The target is a phage protein of the NinX family.

Target sequence: MKIKTEDLLGIQLDCAAALAIGQKVDFDADTGCLWLEERDVWFTWSPSTEWAQCGPMMENLSISCYQSADPATGKLYHWVGVNELVSPGRRRGLVADNPRTAICRAVVFAKIGHEVDIPDELAEKEPA

Starting binder sequence: FSSDEARDLMYKIFRLLQQGRLEDARKVVADFKSRASQDDVDKIIKSLMVLAFSTRNDPPLAGRILTVIDDLEFGN

Backbone model:
């Protein structure tokens, strides 16, 4: 199933982030979790909700993340994630309601692009 | 003890602990420990320690994970 990178959220975003960094991710329907293995350690994968997993991607891929204010109110409006290592013409801010989602969207955009192919089994569980 | 077997064991343990079925999970790990090498037990302990951290916002679940870790470290 193809999903726009700017629309990725939750487990679909987490799956896309693993694809973007070249990791083989497993979905286990019974636990409801994505899983990765690294150096004989199995762990759940959720960088969109776990700073300990999001932070290394931000650092390794040179993702900038900042808040943007609504110019009309001066109140904080949304989070923006940007990959700084792409050429200026390909540099694009990915917006989100939280910083981890913005960072993960920026990772996916930088490595895959505007759309990502997500396993159909993850679409079945997505809240609309 | 293959990577696939470790994965399947981790899925089984975590599913039981998510469901609150601590005693069933304890039986699973006791059976595993009785037939596994220390290296394989150590891999599962490391994986469970990561899960305990990942579930720190759910203290009952994290506590059940820690109980299973104790069984693997100090149990039969």
């Amino acid at each position: 199933m193809k999903i726009k990178t700017e629309d990725l959220l939750g487990i679909q975003l987490d799956c896309a982030a693993a694809l973007a960094i070249g990791q083989k991710v497993d979905f286990d329907a019974d636990t409801g979790c994505l899983w990765l293995e690294e150096r004989d350690v199995w762990f759940t994968w959720s960088p969109s909700t776990e700073w300990a997993q999001c932070g290394p991607m931000m650092e390794n891929l040179s993702i900038s993340c900042y808040q943007s204010a609504d110019p009309a109110t001066g109140k904080l409006y949304h989070w923006v994630g940007v990959n700084e290592l792409v050429s200026p013409g390909r540099r694009r801010g990915l917006v989100a309601d939280n910083p981890r989602t913005a960072i993960c969207r920026a990772v996916v955009f930088a490595k895959i692009g505007h759309e990502v192919d997500i396993p159909d089994e993850l679409a079945e569980k997505e809240p609309a | 003890f293959s990577s696939d077997e470790a994965r399947d064991l981790m899925y089984k343990i975590f599913r039981l602990l998510q469901q609150g079925r601590l005693e069933d999970a304890r039986k699973v790990v006791a059976d595993f420990k009785s037939r596994a090498s220390q290296d394989d037990v150590d891999k599962i302990i490391k994986s469970l320690m990561v899960l305990a951290f990942s579930t720190r916002n759910d203290p009952p679940l994290a506590g059940r994970i820690l109980t299973v870790i104790d069984d693997l470290e100090f149990g039969n």

All structures and binding effects described here were computed, not measured.

The first design carried Y11K, which left predicted binding about the same. On the binder's first helix, Y11 had hydrogen-bonded to the target's D26 and rested against its D28 and W35. Lysine kept the latter contacts and formed a salt bridge with D26, while binder M10 gained contact with target W42. One polar link apparently stood in for another, and the starting design remained the current lead.

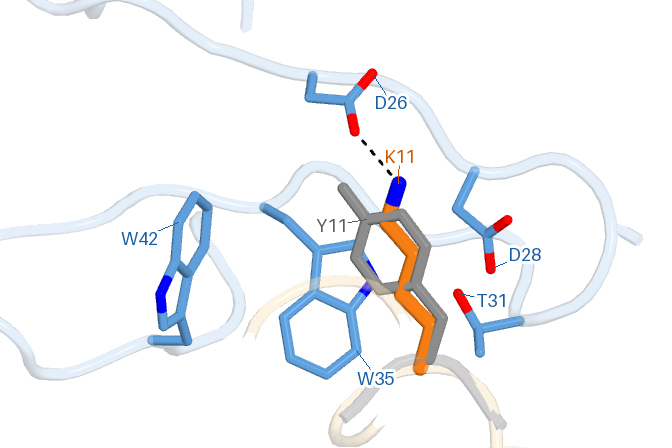
Y11K, with the old side chain in gray, the new one in orange, and target residues including D26, D28 and W35 in blue. These views use one predicted model apiece and draw its polar contacts as dashes; the text goes by what most predictions agree on, which may be fewer bonds.

With Y11N, computed binding went down sharply. The binder could no longer be placed reliably on the target, so no new contacts could be read. Asparagine is short and polar, and may have been unable to replace the tyrosine's packing against target D28 and W35.

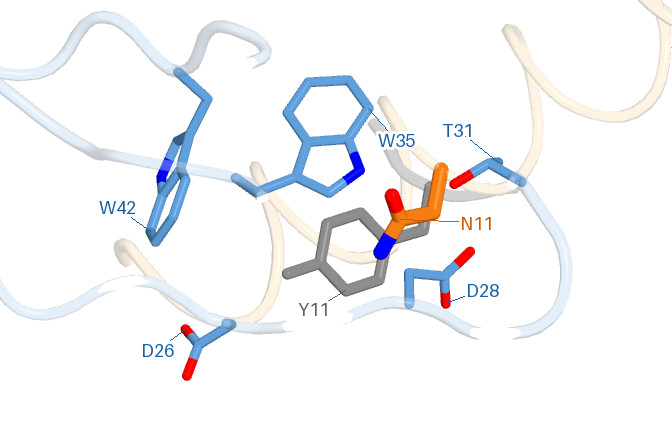
Y11N, shown with target residues D26, D28 and W35.

Y11R was computed to be roughly neutral. Like lysine, arginine paired with target D26 and lay against D28 and W35. Binder A6 and M10 picked up contacts with target W42, and binder L51 with target F43, but the salt bridge from binder R56 to target E50 disappeared. These shifts may have offset one another, and tyrosine was retained.

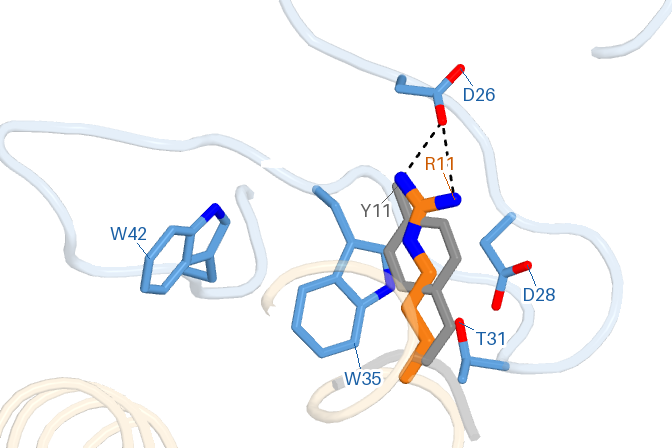
Y11R near the target's D26, D28 and W35.

On the binder's third helix, K46Y was disfavored by the calculation. Tyrosine leaned on target V41, as lysine had. Around the neighboring target residue W42, binder S3 gained a backbone hydrogen bond and M10 a contact, while binder S47 lost its packing. That loss, or the removal of a positive charge near an acidic surface, might have contributed, but the contacts gave no clear cause.

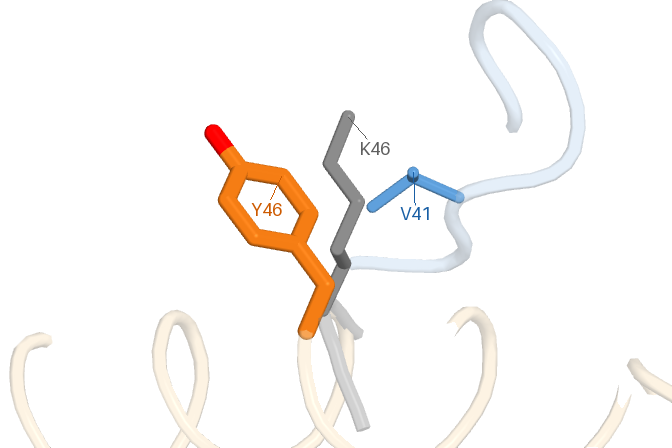
K46Y beside target residue V41.

Predicted binding was weaker with Q18N. Q18, on the binder's first helix, had packed against target T31 and hydrogen-bonded to its backbone, whereas asparagine only grazed that residue. Both side chains end in an amide, but asparagine is one carbon shorter, which suggests that this hydrogen bond depended on reach.

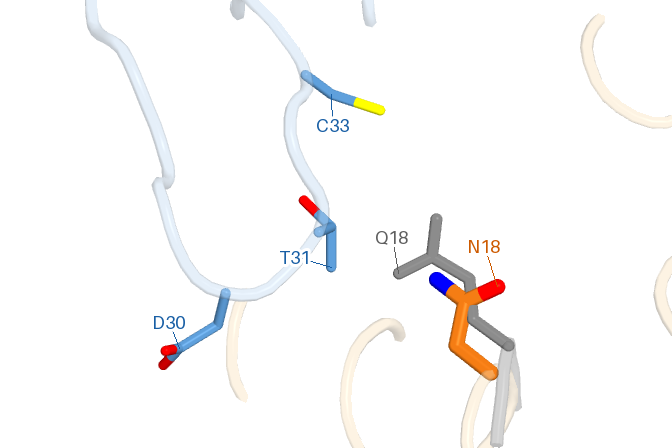
Q18N with the target's D30, T31 and C33.

Y11L was computed to be strongly unfavorable. Leucine still lay against target D28 and W35 but could not hydrogen-bond to D26. Elsewhere, binder M10 and L51 gained contacts with target W42 and F43, respectively. The missing hydrogen bond was the only visible loss, and it need not explain so large a drop.

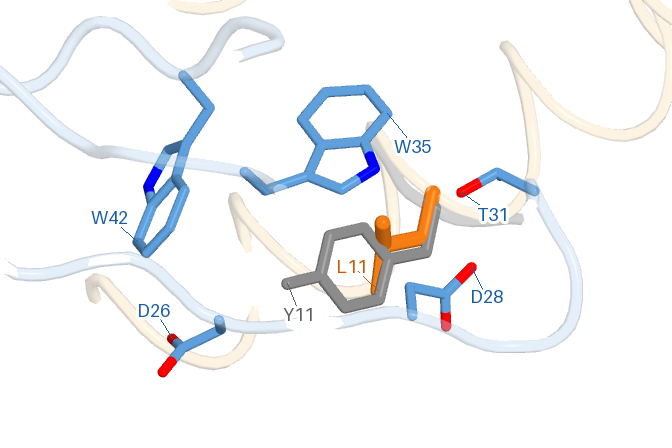
Y11L alongside target residues D26, D28 and W35.

The next design, F14K, made predicted binding much weaker. The ring of F14, on the binder's first helix, had covered target T31 and W35, and with lysine there the modelled complex was too uncertain to interpret. A flexible, charged chain was probably a poor substitute for a flat, nonpolar ring against tryptophan.

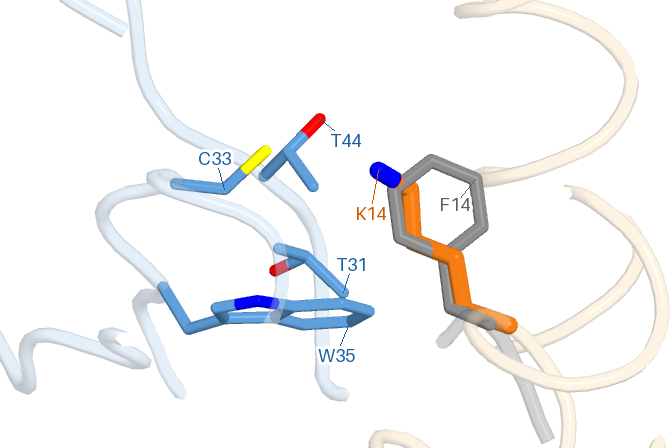
F14K with target residues T31, C33, W35 and T44.

Computed binding hardly moved with Y11I, and the mutation was not kept. Isoleucine preserved the packing against target D28 and W35 without bonding to D26. Binder S3 gained hydrogen bonds to target W42, while binder K43 lost its salt bridge to target D40. The D26 bond was thus apparently dispensable, and the gap between isoleucine and leucine may reflect their branching or how the binder settled around them.

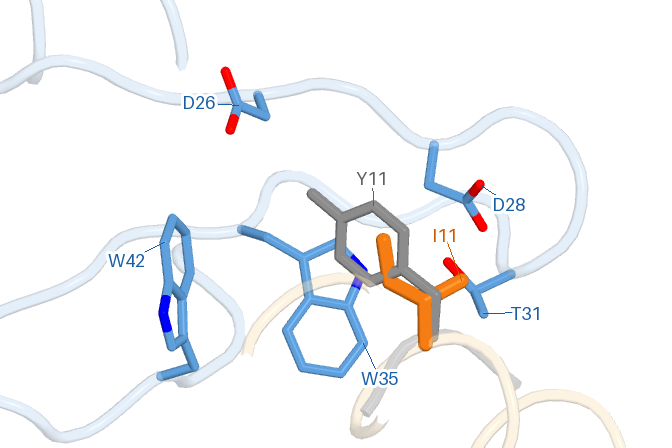
Y11I next to the target's D26, D28 and W35.

The double mutation R7S/F14W was heavily disfavored by the calculation. On the binder's first helix, R7 had rested on target W42 and F14 on target T31 and W35, but the variant found no dependable binding position. Serine may have been too small or tryptophan too large, and this design could not separate the two effects.

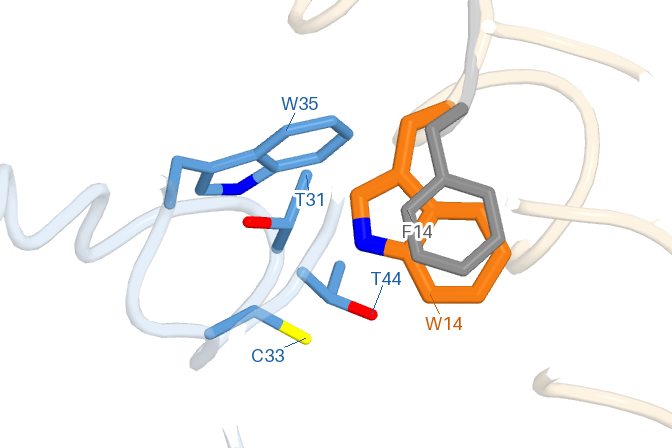
F14W from R7S/F14W, laid onto the earlier design's pose, with target T31, C33, W35 and T44.

With R15A, computed binding went up. R15, also on the binder's first helix, had touched target D30 and T31 and formed a salt bridge with D30. Alanine kept only a packing contact with D30, and binder M10 came against target W42. Exposed salt bridges often contribute little because water competes for both charges, so removing the bulky arginine may have let the helix seat better at little cost. This design became the current lead.

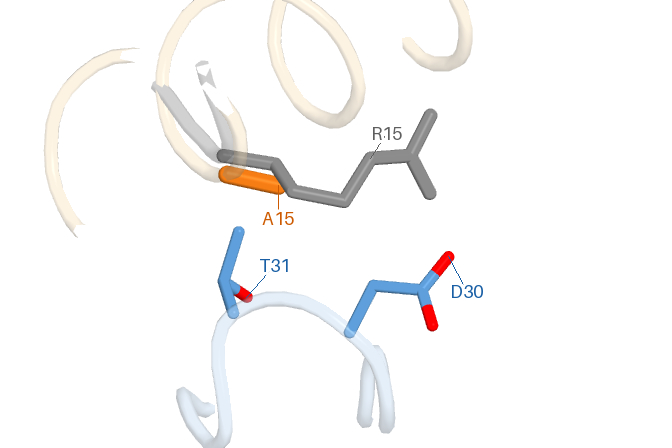
R15A beside target residues D30 and T31.

Added to that lead, S3K was computed to be favorable. Near the start of the binder's first helix, serine had only brushed target W42, whereas lysine reached a salt bridge with target E37. Its length and positive charge likely put an underused position to work against this acidic patch. S3K/R15A was carried forward as the current lead.

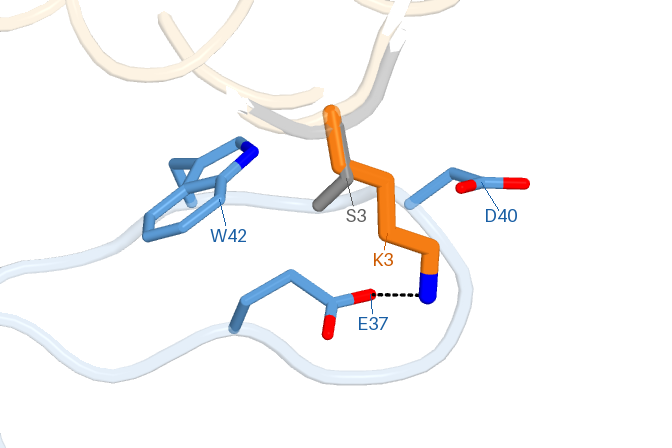
S3K with the target's E37, D40 and W42.

A6G/K43R weakened predicted binding. Glycine at binder position 6 remained as marginal to target W42 as alanine had been, and arginine at position 43, on the third helix, kept lysine's packing and salt bridge with target D40. Binder K3 even added packing against target E37, so the contacts did not explain the decline. Glycine tends to destabilize helices, but neither mutation was tested alone.

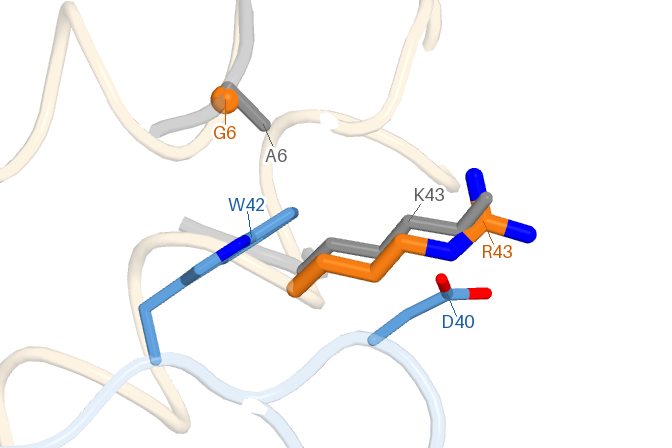
A6G/K43R with target residues D40 and W42.

Computed binding fell steeply with L51R. In the current lead, L51 on the binder's third helix sat against target W35, and the variant yielded no trustworthy arrangement of the two proteins. Arginine probably forced a large, charged group into a spot suited to a nonpolar side chain.

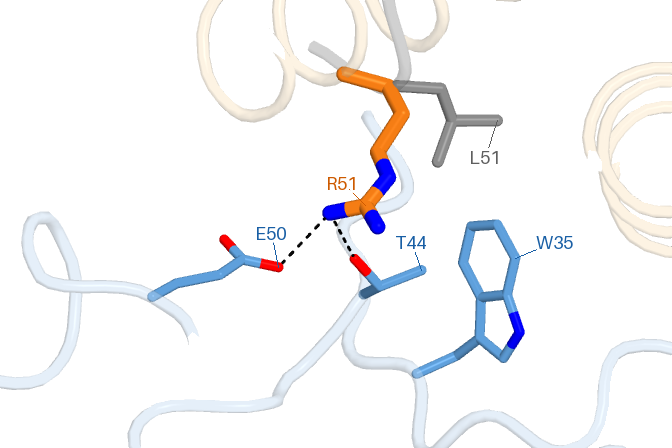
L51R near the target's W35, T44 and E50.

Y11K, now made on the S3K/R15A lead, was computed to be unfavorable. Lysine again replaced the hydrogen bond to target D26 with a salt bridge and stayed against D28 and W35. This time binder R7 also paired with D26. The contacts offered no clear reason for the decline, but the result showed that a mutation's predicted effect can vary with the surrounding sequence.

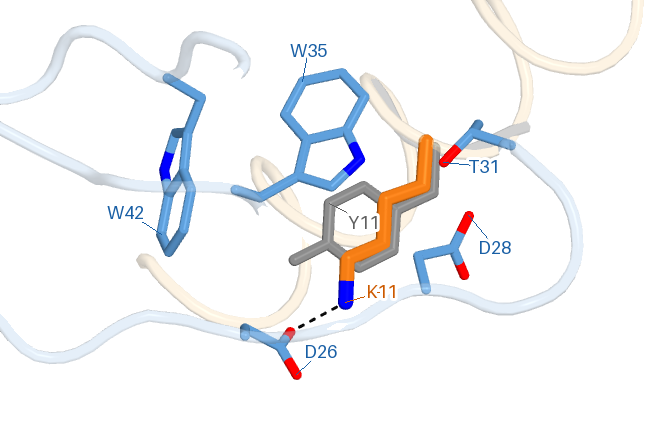
Y11K in the S3K/R15A binder, with target D26, D28 and W35.

The calculation strongly disfavored S47I. On the binder's third helix, S47 had nestled against target W42 and hydrogen-bonded to its backbone. With isoleucine, the binder's placement became uncertain. Lacking a hydroxyl, isoleucine could not make that bond, and its branched bulk may have crowded the close approach to the target strand.

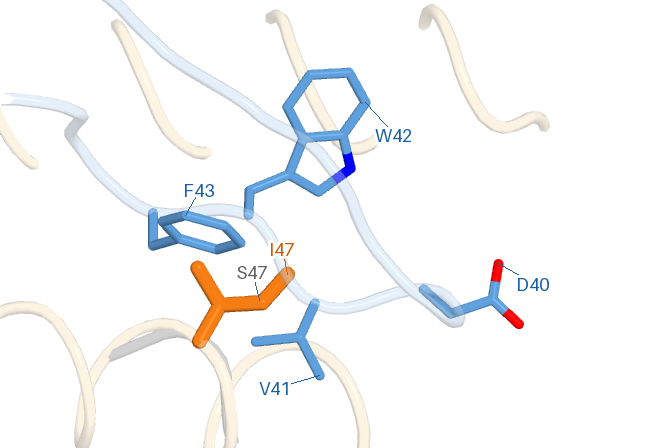
S47I laid onto the earlier design's pose, with target D40, V41, W42 and F43.

F14W by itself gave far weaker predicted binding. In the current lead, F14 contacted target T31, W35 and T44, and tryptophan lost the T44 contact. The hydrogen bond from binder Q18 to the target's T31 backbone also vanished, as did the salt bridge from binder R56 to target E50. The larger ring seemingly disturbed the surrounding interface, and could have been enough to account for the R7S/F14W result.

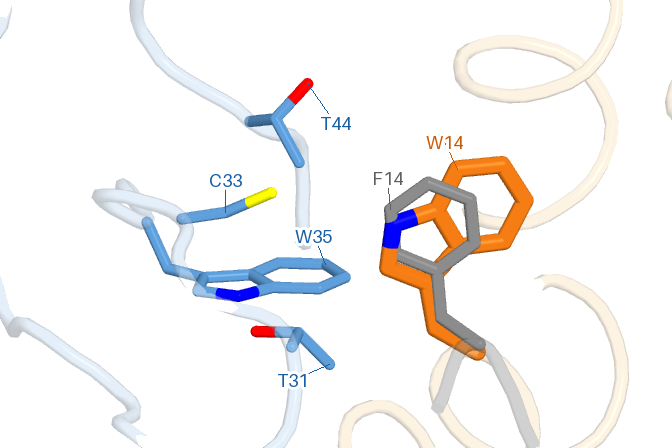
F14W among target residues T31, C33, W35 and T44.

Predicted binding was stronger with A6L/S54L. On the binder's first helix, L6 packed against target W42, which alanine had scarcely reached. On the third, S54 had only skimmed target T44 and E50, while leucine settled against E50. Binder L51 also gained contacts with target F43 and T44, and binder F53 with target A52. Leucine suits helices and probably filled spare room at the interface, though neither mutation could be credited alone. Both joined the current lead.

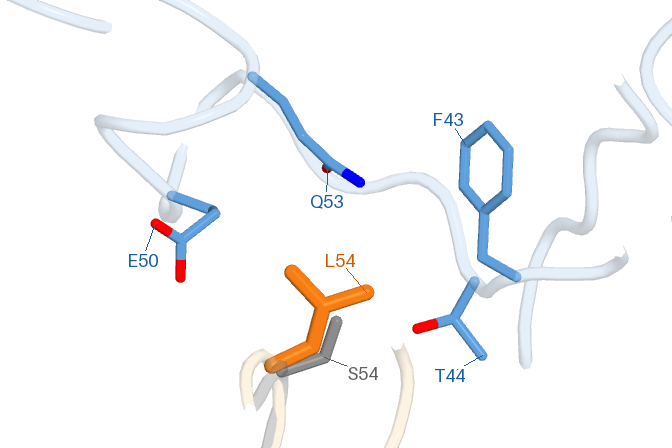
S54L from A6L/S54L, with target F43, T44, E50 and Q53.

On this new lead, Y11K made little difference to computed binding and was set aside. Tyrosine had packed against target D26, D28 and W35 and hydrogen-bonded to D26. Lysine retained the D28 and W35 contacts, and both it and binder R7 formed salt bridges with D26. Once again, extra charge pairing brought no predicted advantage.

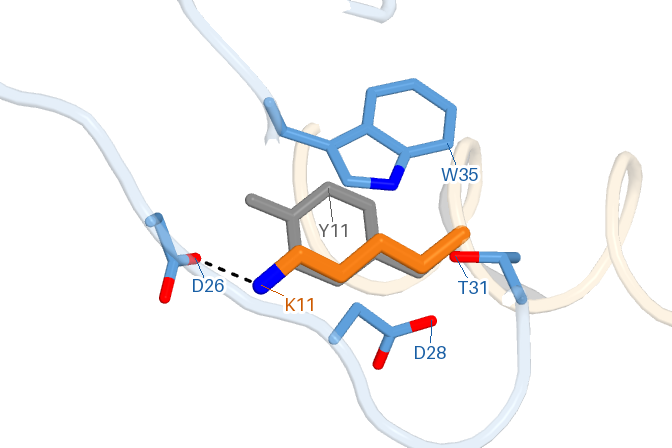
Y11K in the S3K/A6L/R15A/S54L binder, with target D26, D28, T31 and W35.

K46I was neither favored nor disfavored to any clear degree. Binder K46 had been only in glancing contact with target V41, and isoleucine packed against it. The added nonpolar contact was apparently worth too little to matter, so lysine stayed.

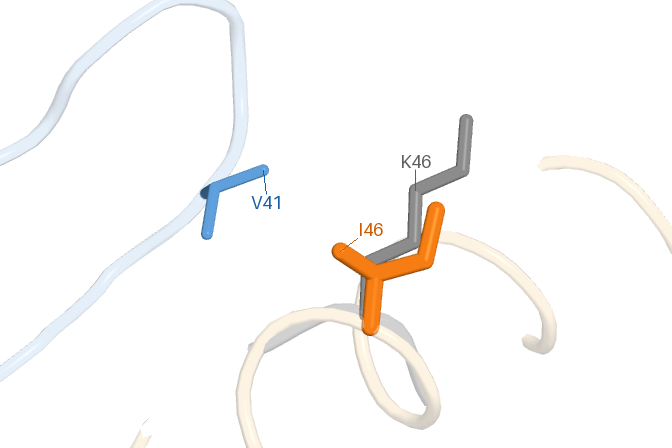
K46I next to the target's V41.

The best design overall was S3K/A6L/R15A/S54L, with much stronger predicted binding than the starting binder and a confidently modelled interface.

Final binder sequence: FSKDELRDLMYKIFALLQQGRLEDARKVVADFKSRASQDDVDKIIKSLMVLAFLTRNDPPLAGRILTVIDDLEFGN

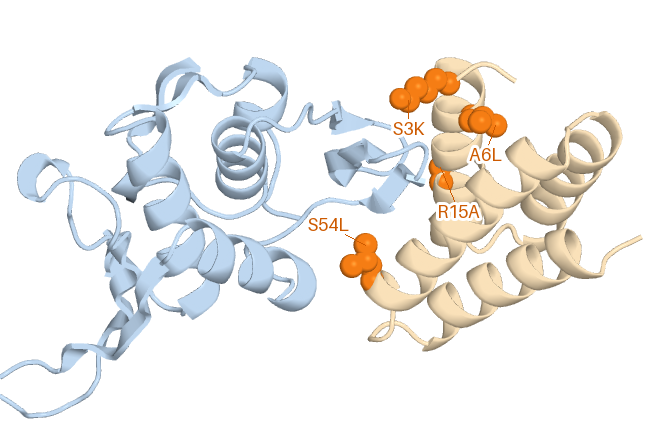
The whole final complex, with the target in pale blue, the binder in pale orange, and the side chains changed by S3K/A6L/R15A/S54L as orange spheres.

For this target, the predictions favored a binder that covers two tryptophans with closely fitting side chains. Binder Y11, F14 and L51 surrounded target W35, while binder K3, L6, R7, M10 and S47 gathered around target W42. Among the residues compared, the binder did best with phenylalanine at 14, leucine at 51, and leucines together at 6 and 54. Hydrogen bonds to the target backbone called for a small serine at 47 and the reach of glutamine at 18. Position 11 was selective: isoleucine, arginine and sometimes lysine matched tyrosine, but nothing surpassed it.

Around this core, the favored design met the target's acidic residues with positive charges, pairing binder K3 with target E37 and D40, K43 with D40, and the loop residue R56 with E50. Charge did not help everywhere, since alanine was preferred to arginine at binder position 15, opposite target D30. The predictions argued against putting a positive charge at binder position 14 or 51, enlarging 14 or 47, shortening 18, using leucine or asparagine at 11, placing tyrosine at 46, or combining glycine at 6 with arginine at 43.